# Side-chain substitutions in a minibinder against an Imm61 family immunity protein

The target was an Imm61 family immunity protein from *Sinomonas albida*.

Target sequence: MGPDVFEPDVAAWVGRDGLSVDRDASSGRVVVQDSGGEIRFFLNSLPGGSITVTKSERSGTEQWECDLASTDALNHYFVELCGNSVRLREGLPGRLTFSIRMADIAPHASLRVVPGFENEELRREELTLNGSVVGVFKAWGSDSHWGVKASQYCSVSVKVLMDAYLSGDGAPFGLR

Starting binder sequence: MKLSKKEKKERKKILRKFQKDMDPIVEMVAKELHSQGLLKPSADETLDFFDAAVDELADGIDKL

The predicted pose of the binder on its target:
Amino acid sequence: MGPDVFEPDVAAWVGRDGLSVDRDASSGRVVVQDSGGEIRFFLNSLPGGSITVTKSERSGTEQWECDLASTDALNHYFVELCGNSVRLREGLPGRLTFSIRMADIAPHASLRVVPGFENEELRREELTLNGSVVGVFKAWGSDSHWGVKASQYCSVSVKVLMDAYLSGDGAPFGLR
Amino acid sequence: MKLSKKEKKERKKILRKFQKDMDPIVEMVAKELHSQGLLKPSADETLDFFDAAVDELADGIDKL
């Protein structure tokens, strides 16, 4: 897996947030990191073409963030990750945010708790959207589901998502 | 006492203004606490939680 997993526009988007897409010299993995290397997101290839995103902070232990079933899911994930910072740097008011409450899950989306990860504090939930697996996301407590968030930003194309962050009103979503 | 539709809308508008004003403060505090090891969620996860809590309050206003 190389840096070309990012669409050119998404790689530029990540750069507008002040992050760089690099190769980690010690592991050979693609890494998305700030200029000081204090926050690093590693892309870990899995059999079947899925990608595990892990994060380290200030050279700390890598922590699981999500699993993504495709490069399209990966590109959406990083557009959302960087989106409000890009919006802010462009001088646009407000934030485009996505709910984590189950009631706000996108149409034709569902979540399934991953066996072995049922702990209320650090559950993992697999998102299916329109019959296809998007990825596995964190969930906490009674009603905090990052897969709900992903169901919303993955419901449109990467281009539509990027355009929403750069629009005055956040359409087709909405500002908070 | 029951709120009118207009009164519910006005209270939710105040709540959304509060949310908008607080988001950067929540982010700043959460980043600092997280960096010190005092808050396990990242600043982004903390913001998502804060926004969900505000949505719960907004739903509560609709029931008044």

All structures and outcomes described here were computed rather than measured, with each effect inferred by comparing the predicted interfaces of two designs.

## Contacts around the target's R95, R101 and R176

The first design combined Q19->E, P41->F and E56->D, and was predicted to bind better than the starting binder. In the binder's first helix, Q19 had only grazed the target's R176, whereas E19 formed a salt bridge with it. In the connecting loop, F41 lay against the target's W140, as the proline had. In the second helix, the shorter D56 kept the salt bridge to the target's R101 but no longer sat close to the target's D143, which may have relieved repulsion. The binder's D51 also gained contacts with the target's R95 and R176. No one substitution could be credited, and all three were carried forward in the new incumbent, the best design so far.

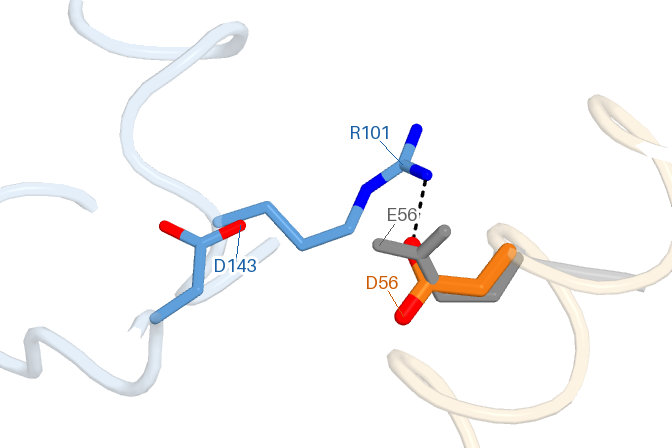
E56->D beside the target's R101 and D143, with the old side chain in gray, the new one in orange and target residues in blue. Only one of the repeated predictions is pictured each time, with dashes for its possible hydrogen bonds; only those that persist from model to model count as bonds in the text.

D23->T, made alone in the first helix, was computed to be favorable. The aspartate had formed a salt bridge with the target's R95, which the threonine scarcely reached, and the binder's F49 gained contact with the target's I100. These contacts did not readily explain the gain, although the binder's D51 already offered R95 an acidic partner. This design became the incumbent.

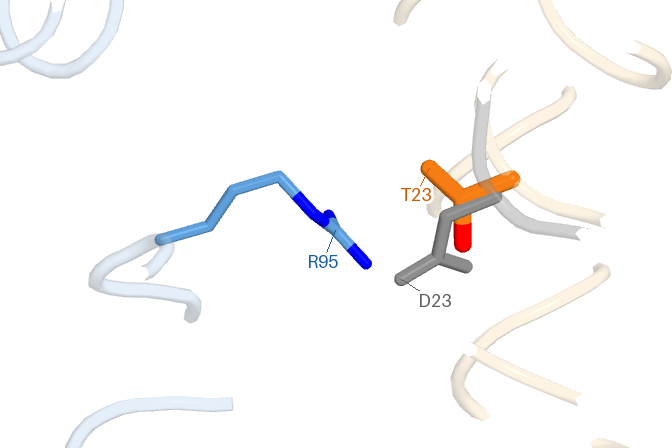
D23->T and the target's R95.

## The second helix and the connecting loop

With E19->R, E45->V and D48->E together, the binder was predicted to bind far worse, and the incumbent stood. No reliable placement on the target emerged, so only the former contacts could be described. The binder's E19 and E45 had formed salt bridges with the target's R176 and K138, respectively. Its D48 had paired with the target's K149, hydrogen-bonded to W146 and rested against I100. Charge reversal, charge removal and lengthening of an acid could each have contributed.

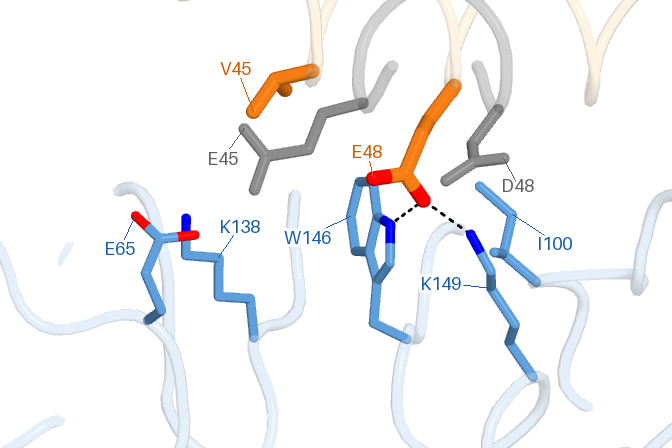
D48->E and E45->V with the target's E65, I100, K138, W146 and K149.

The pair H34->K and K40->P was computed to be strongly unfavorable and was discarded. The binder's H34, in the first helix, had lain against the target's strand residue E57 and hydrogen-bonded to it, while the lysine made only marginal contact. In the binder's loop, P40 gave up the lysine's faint contacts with the target's E121 and L122. The lost hydrogen bond or a proline-stiffened loop might have been responsible.

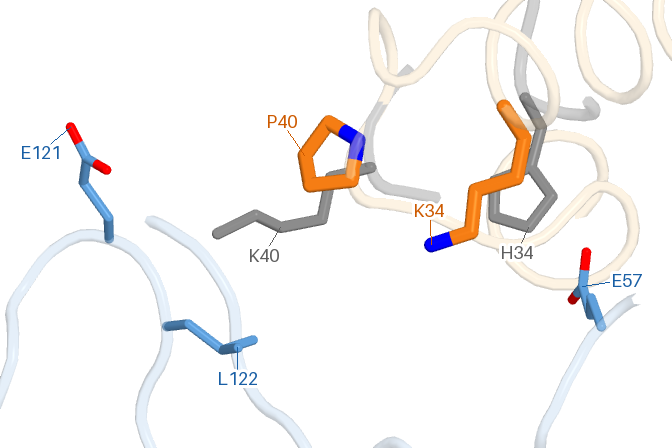
H34->K and K40->P with the target's E57, E121 and L122.

A design carrying D48->P and D59->S was predicted to bind much worse than the incumbent. The binder's P48 still touched the target's I100, but the hydrogen bond to W146 and the salt bridge to K149 were gone. Farther along the second helix, S59 lost the salt bridge to the target's R101. Acids had thus been removed opposite two positive side chains, and the proline may also have distorted the helix. Neither substitution was kept.

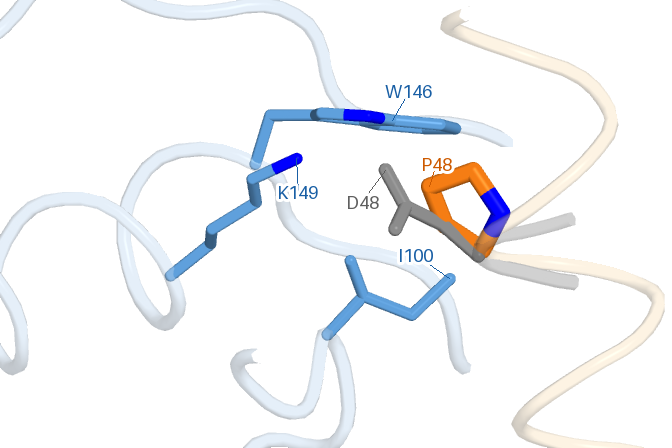
D48->P with the target's I100, W146 and K149.

## Both helices and the target's charged residues

Combining E19->Q, T23->Y and H34->K was computed to be unfavorable. The binder's Q19 lost the salt bridge to the target's R176, while the bulky Y23 settled against both R95 and R176. The binder's D51 lost its salt bridges to those same arginines, suggesting that the ring had interfered with them. K34 did form a salt bridge with the target's E57 here, but the design as a whole did not displace the incumbent.

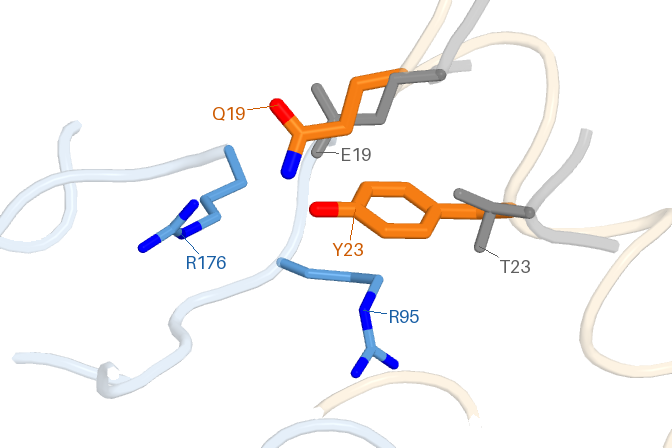
T23->Y and E19->Q with the target's R95 and R176.

The design with E45->Q, V54->T and D56->S, all in the second helix, was predicted to bind far worse and was set aside. The binder's Q45 stayed against the target's W146 but lacked the salt bridge to K138, and S56 retained only a trace of contact with the target's R101. Position 54 remained at the fringe of the target's R176 with either side chain. The two lost charge pairs seemed the likeliest cause.

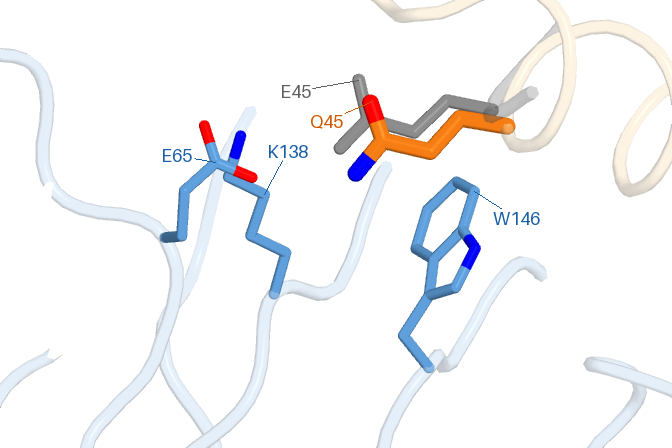
E45->Q with the target's E65, K138 and W146.

K40->A, F49->Y and D56->Q were together computed to be highly unfavorable, leaving the incumbent unchanged. The binder's F49 had nestled among the target's I100, W140, S144 and W146. The tyrosine left W146 and only brushed the others, perhaps because its hydroxyl was hard to accommodate. The neutral Q56 lost the salt bridge to the target's R101, and A40 made no lasting contact. The penalty could not be divided among the three.

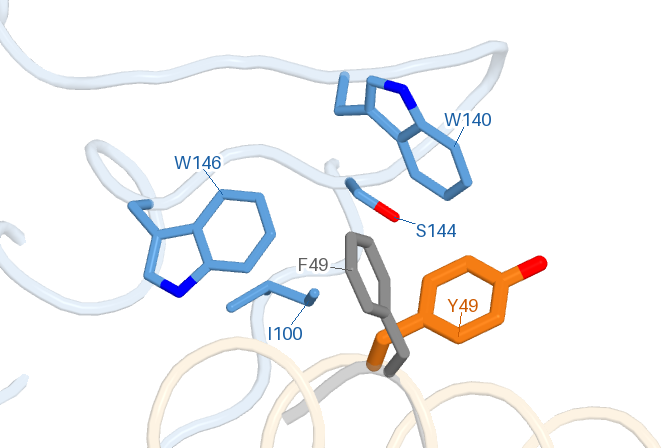
F49->Y with the target's I100, W140, S144 and W146.

When E19->D, A52->G and D56->Q were introduced, the binder was predicted to bind far worse, and none was retained. The binder's D19 preserved the salt bridge to the target's R176, which pointed toward the other substitutions. In the second helix, A52 had fitted against the target's I100 and R101, whereas glycine, which has no methyl group and tends to weaken helices, hardly reached R101. Q56 again lacked the aspartate's salt bridge to that arginine.

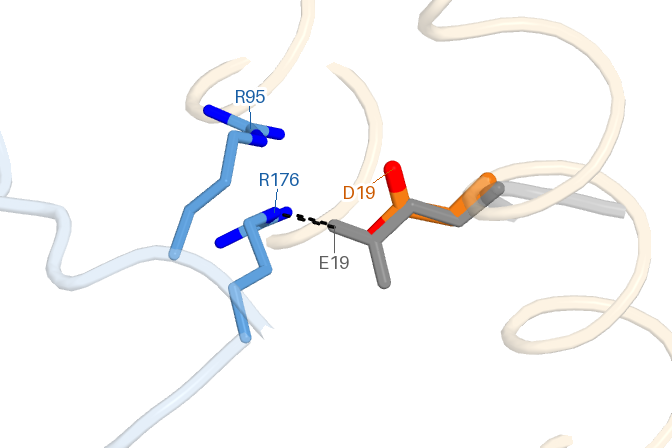
E19->D with the target's R95 and R176.

D56->W on its own was computed to be unfavorable and was not adopted. The tryptophan lay against the target's R101 and D143, replacing a salt bridge with a broad, uncharged contact. Together with the serine and glutamine designs, this suggested that the binder's position 56 was valued more for its negative charge than for the surface it covered.

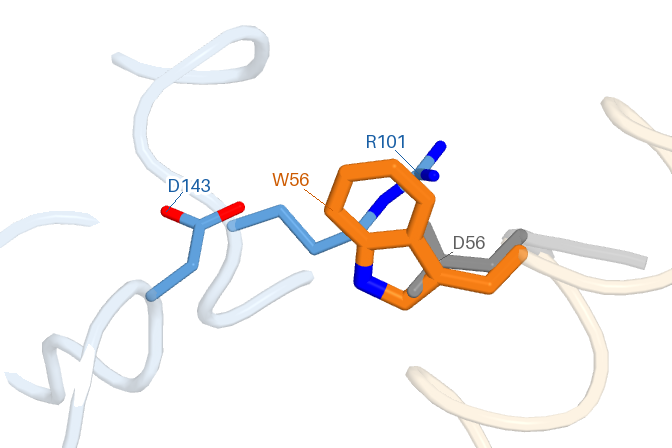
D56->W with the target's R101 and D143.

One position earlier, D55->W gave a design predicted to bind much worse. The binder's D55 had formed a salt bridge with the target's R176, against which the tryptophan merely rested. The surrounding network also changed, as the binder's E19 lost its salt bridge to R176 and D51 lost its bridge to the target's R95. New hydrogen bonds, from the binder's R16 to the R176 backbone and from D51 to the target's T97, apparently did not compensate. The incumbent kept its aspartate.

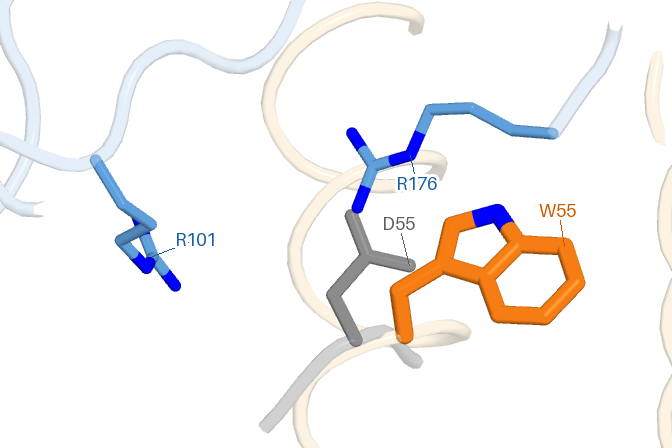
D55->W with the target's R101 and R176.

## The second helix from the target's K138 to R101

The double substitution D48->W and D51->N was computed to be strongly unfavorable and was dropped. The binder could not be placed on the target with any certainty. In the incumbent, D48 had engaged the target's I100, W146 and K149, and D51 had bridged the target's R95 and R176. Neutralizing both acids, while adding a large ring, plausibly undermined the middle of the interface.

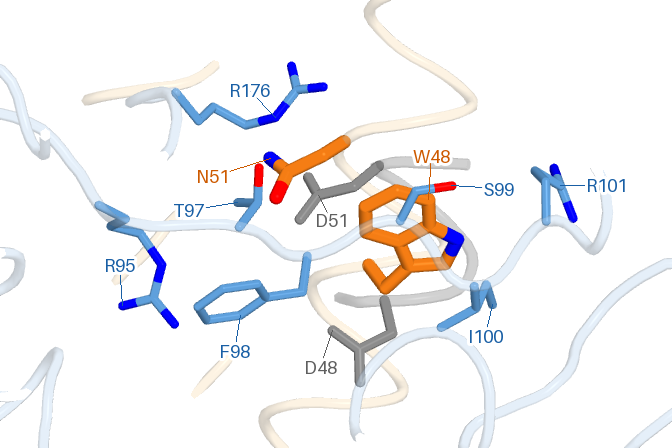
D48->W and D51->N with the target's R95, T97, F98, S99, I100, R101 and R176.

Made in isolation, E45->Q was predicted to bind far worse than the incumbent. The glutamine still touched the target's W146 and hydrogen-bonded to K138, but it could not form a salt bridge. Contacts shifted elsewhere too, with the binder's E32 gaining a salt bridge to the target's R58 and its D59 losing the one to R101. Since the two side chains are nearly equal in size, the charge of E45 appeared to matter, despite the target's nearby E65. The glutamate was retained.

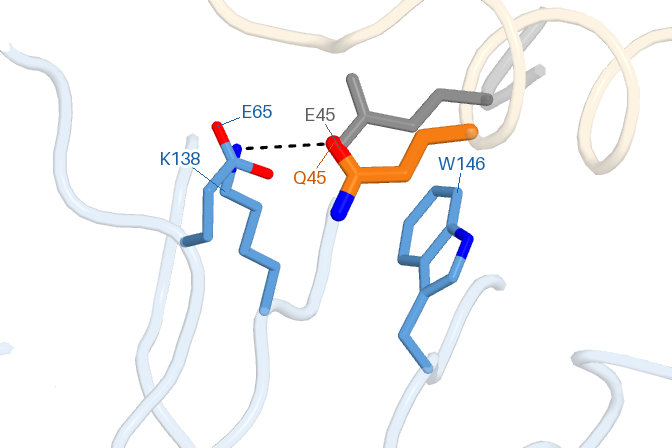
E45->Q with the target's E65, K138 and W146.

The charge reversal D59->R was computed to be unfavorable and was not carried forward. Where the aspartate had paired with the target's R101, the arginine placed a second positive charge beside it. The binder's F49 also lost contact with the target's I100 and S144, and its A52 with R101. Lost attraction, possibly compounded by repulsion, may have loosened this stretch of the helix.

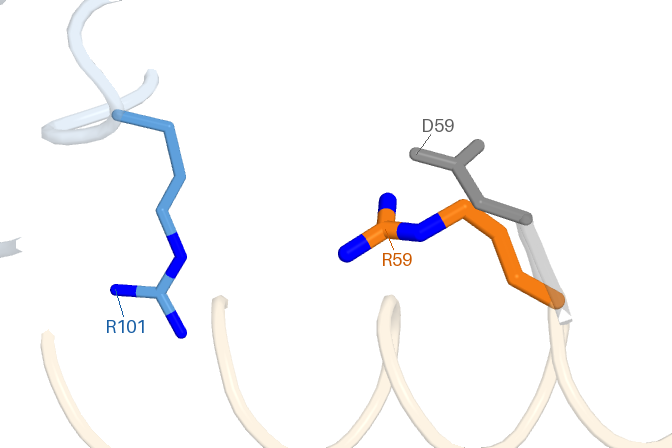
D59->R and the target's R101.

With E19->A and F49->M, the binder was predicted to bind better, and this design became the incumbent. A19 made no persistent contact with the target, giving up the salt bridge to R176. Of the phenylalanine's partners on the target, I100, W140, S144 and W146, M49 kept only W146, while the binder's D55 regained contact with the target's R101. The contacts did not account for the improvement. A flexible methionine might have let the helix settle more comfortably, but neither substitution was tested alone. The salt bridge from position 19 was evidently dispensable in this setting.

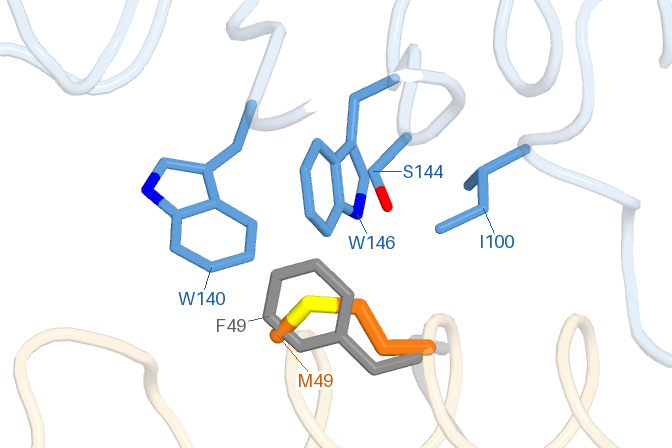
F49->M with the target's I100, W140, S144 and W146.

## The helix face against the target's I100 and R101

A52->V was computed to be unfavorable relative to the new incumbent and was discarded. The valine touched the target's I100 and R101 just as the alanine had, so no lost contact explained the result. Its branched side chain may have been too bulky for the space, or less suited to the binder's helix.

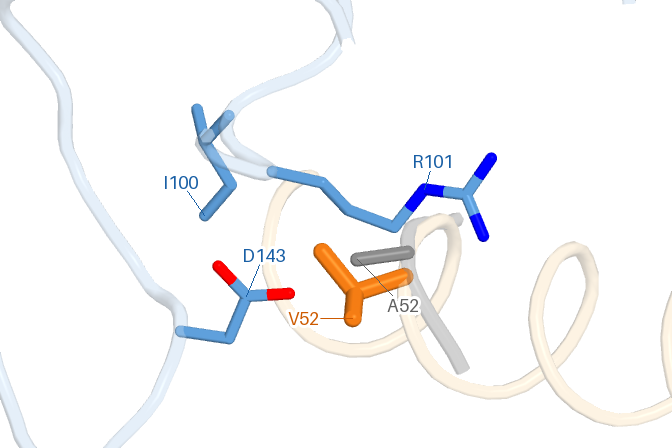
A52->V with the target's I100, R101 and D143.

Introducing D48->F alone yielded a design predicted to bind far worse, so the aspartate stayed. No dependable bound arrangement was found. Phenylalanine could supply neither the hydrogen bond to the target's W146 nor the salt bridge to K149, and it needed more room beside I100. This isolated substitution agreed with the combined designs bearing glutamate, proline or tryptophan here, and suggested that the site required a short acid.

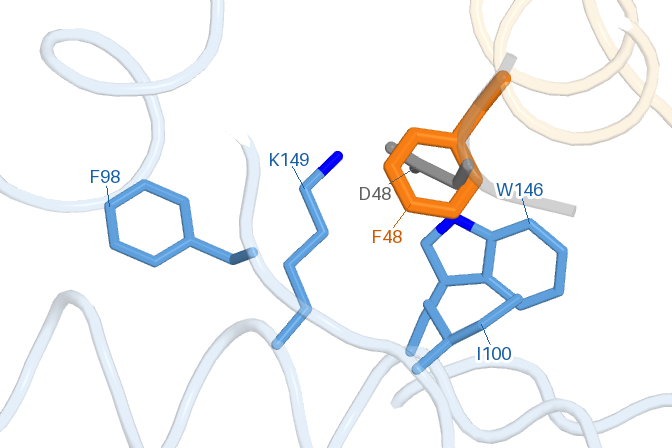
D48->F with the target's F98, I100, W146 and K149.

D59->N was computed to be unfavorable, and the incumbent remained. Although similar in size to aspartate, the asparagine made no sustained contact with the target. The salt bridge to the target's R101 disappeared, and the binder's D55 no longer lay against that arginine. As with serine and arginine at this position, the missing negative charge offered the simplest explanation.

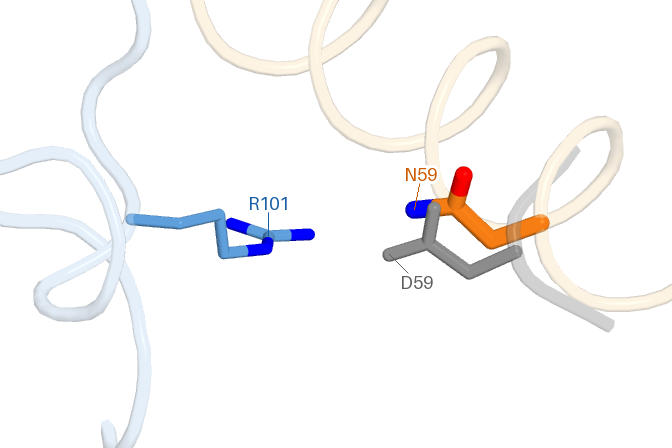
D59->N and the target's R101.

## What the target wanted from a binder

The best design overall was the one produced by E19->A and F49->M. It differed from the starting binder by Q19->A, D23->T, P41->F, F49->M and E56->D, and was predicted to bind far better, with a confidently modelled interface.

Final binder sequence: MKLSKKEKKERKKILRKFAKDMTPIVEMVAKELHSQGLLKFSADETLDMFDAAVDDLADGIDKL

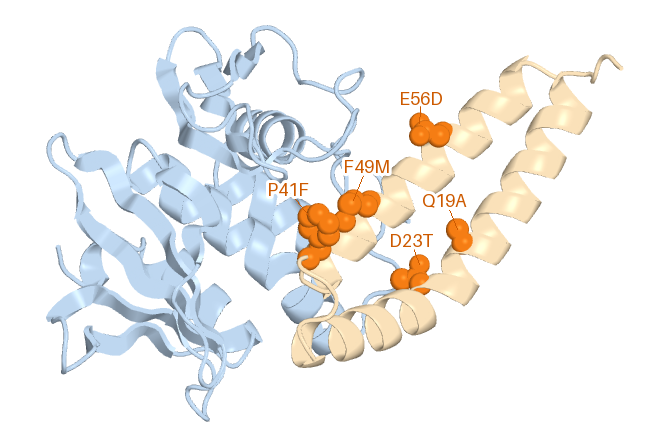
The final complex, with the target in pale blue, the binder in pale orange and the side chains that differ from the start as orange spheres.

Above all, the predictions favored a row of acids along the binder's second helix, facing the target's lysines and arginines. E45 paired with the target's K138, and D48 with K149 while hydrogen-bonding to W146. D51 bridged the target's R95 and R176, D55 engaged R176, and D56 and D59 both paired with R101. Single substitutions supported the acids at positions 45, 48, 55, 56 and 59, whereas D51 was changed only in combination.

Among the uncharged residues, the predictions favored a small alanine at binder position 52, against the target's I100 and R101, and threonine over aspartate at 23, beside R95. The binder's M49 against W146, F41 against W140 and H34 hydrogen-bonded to E57 belonged to the best design, but their individual contributions were not isolated. Position 19 did not need a charge.

The predictions argued against neutralizing or reversing the second helix's interface acids, replacing them with aromatic rings, or enlarging A52 to valine. The heaviest computed penalties from single substitutions fell at binder positions 45, 48 and 55, where they favored keeping glutamate, aspartate and aspartate, respectively.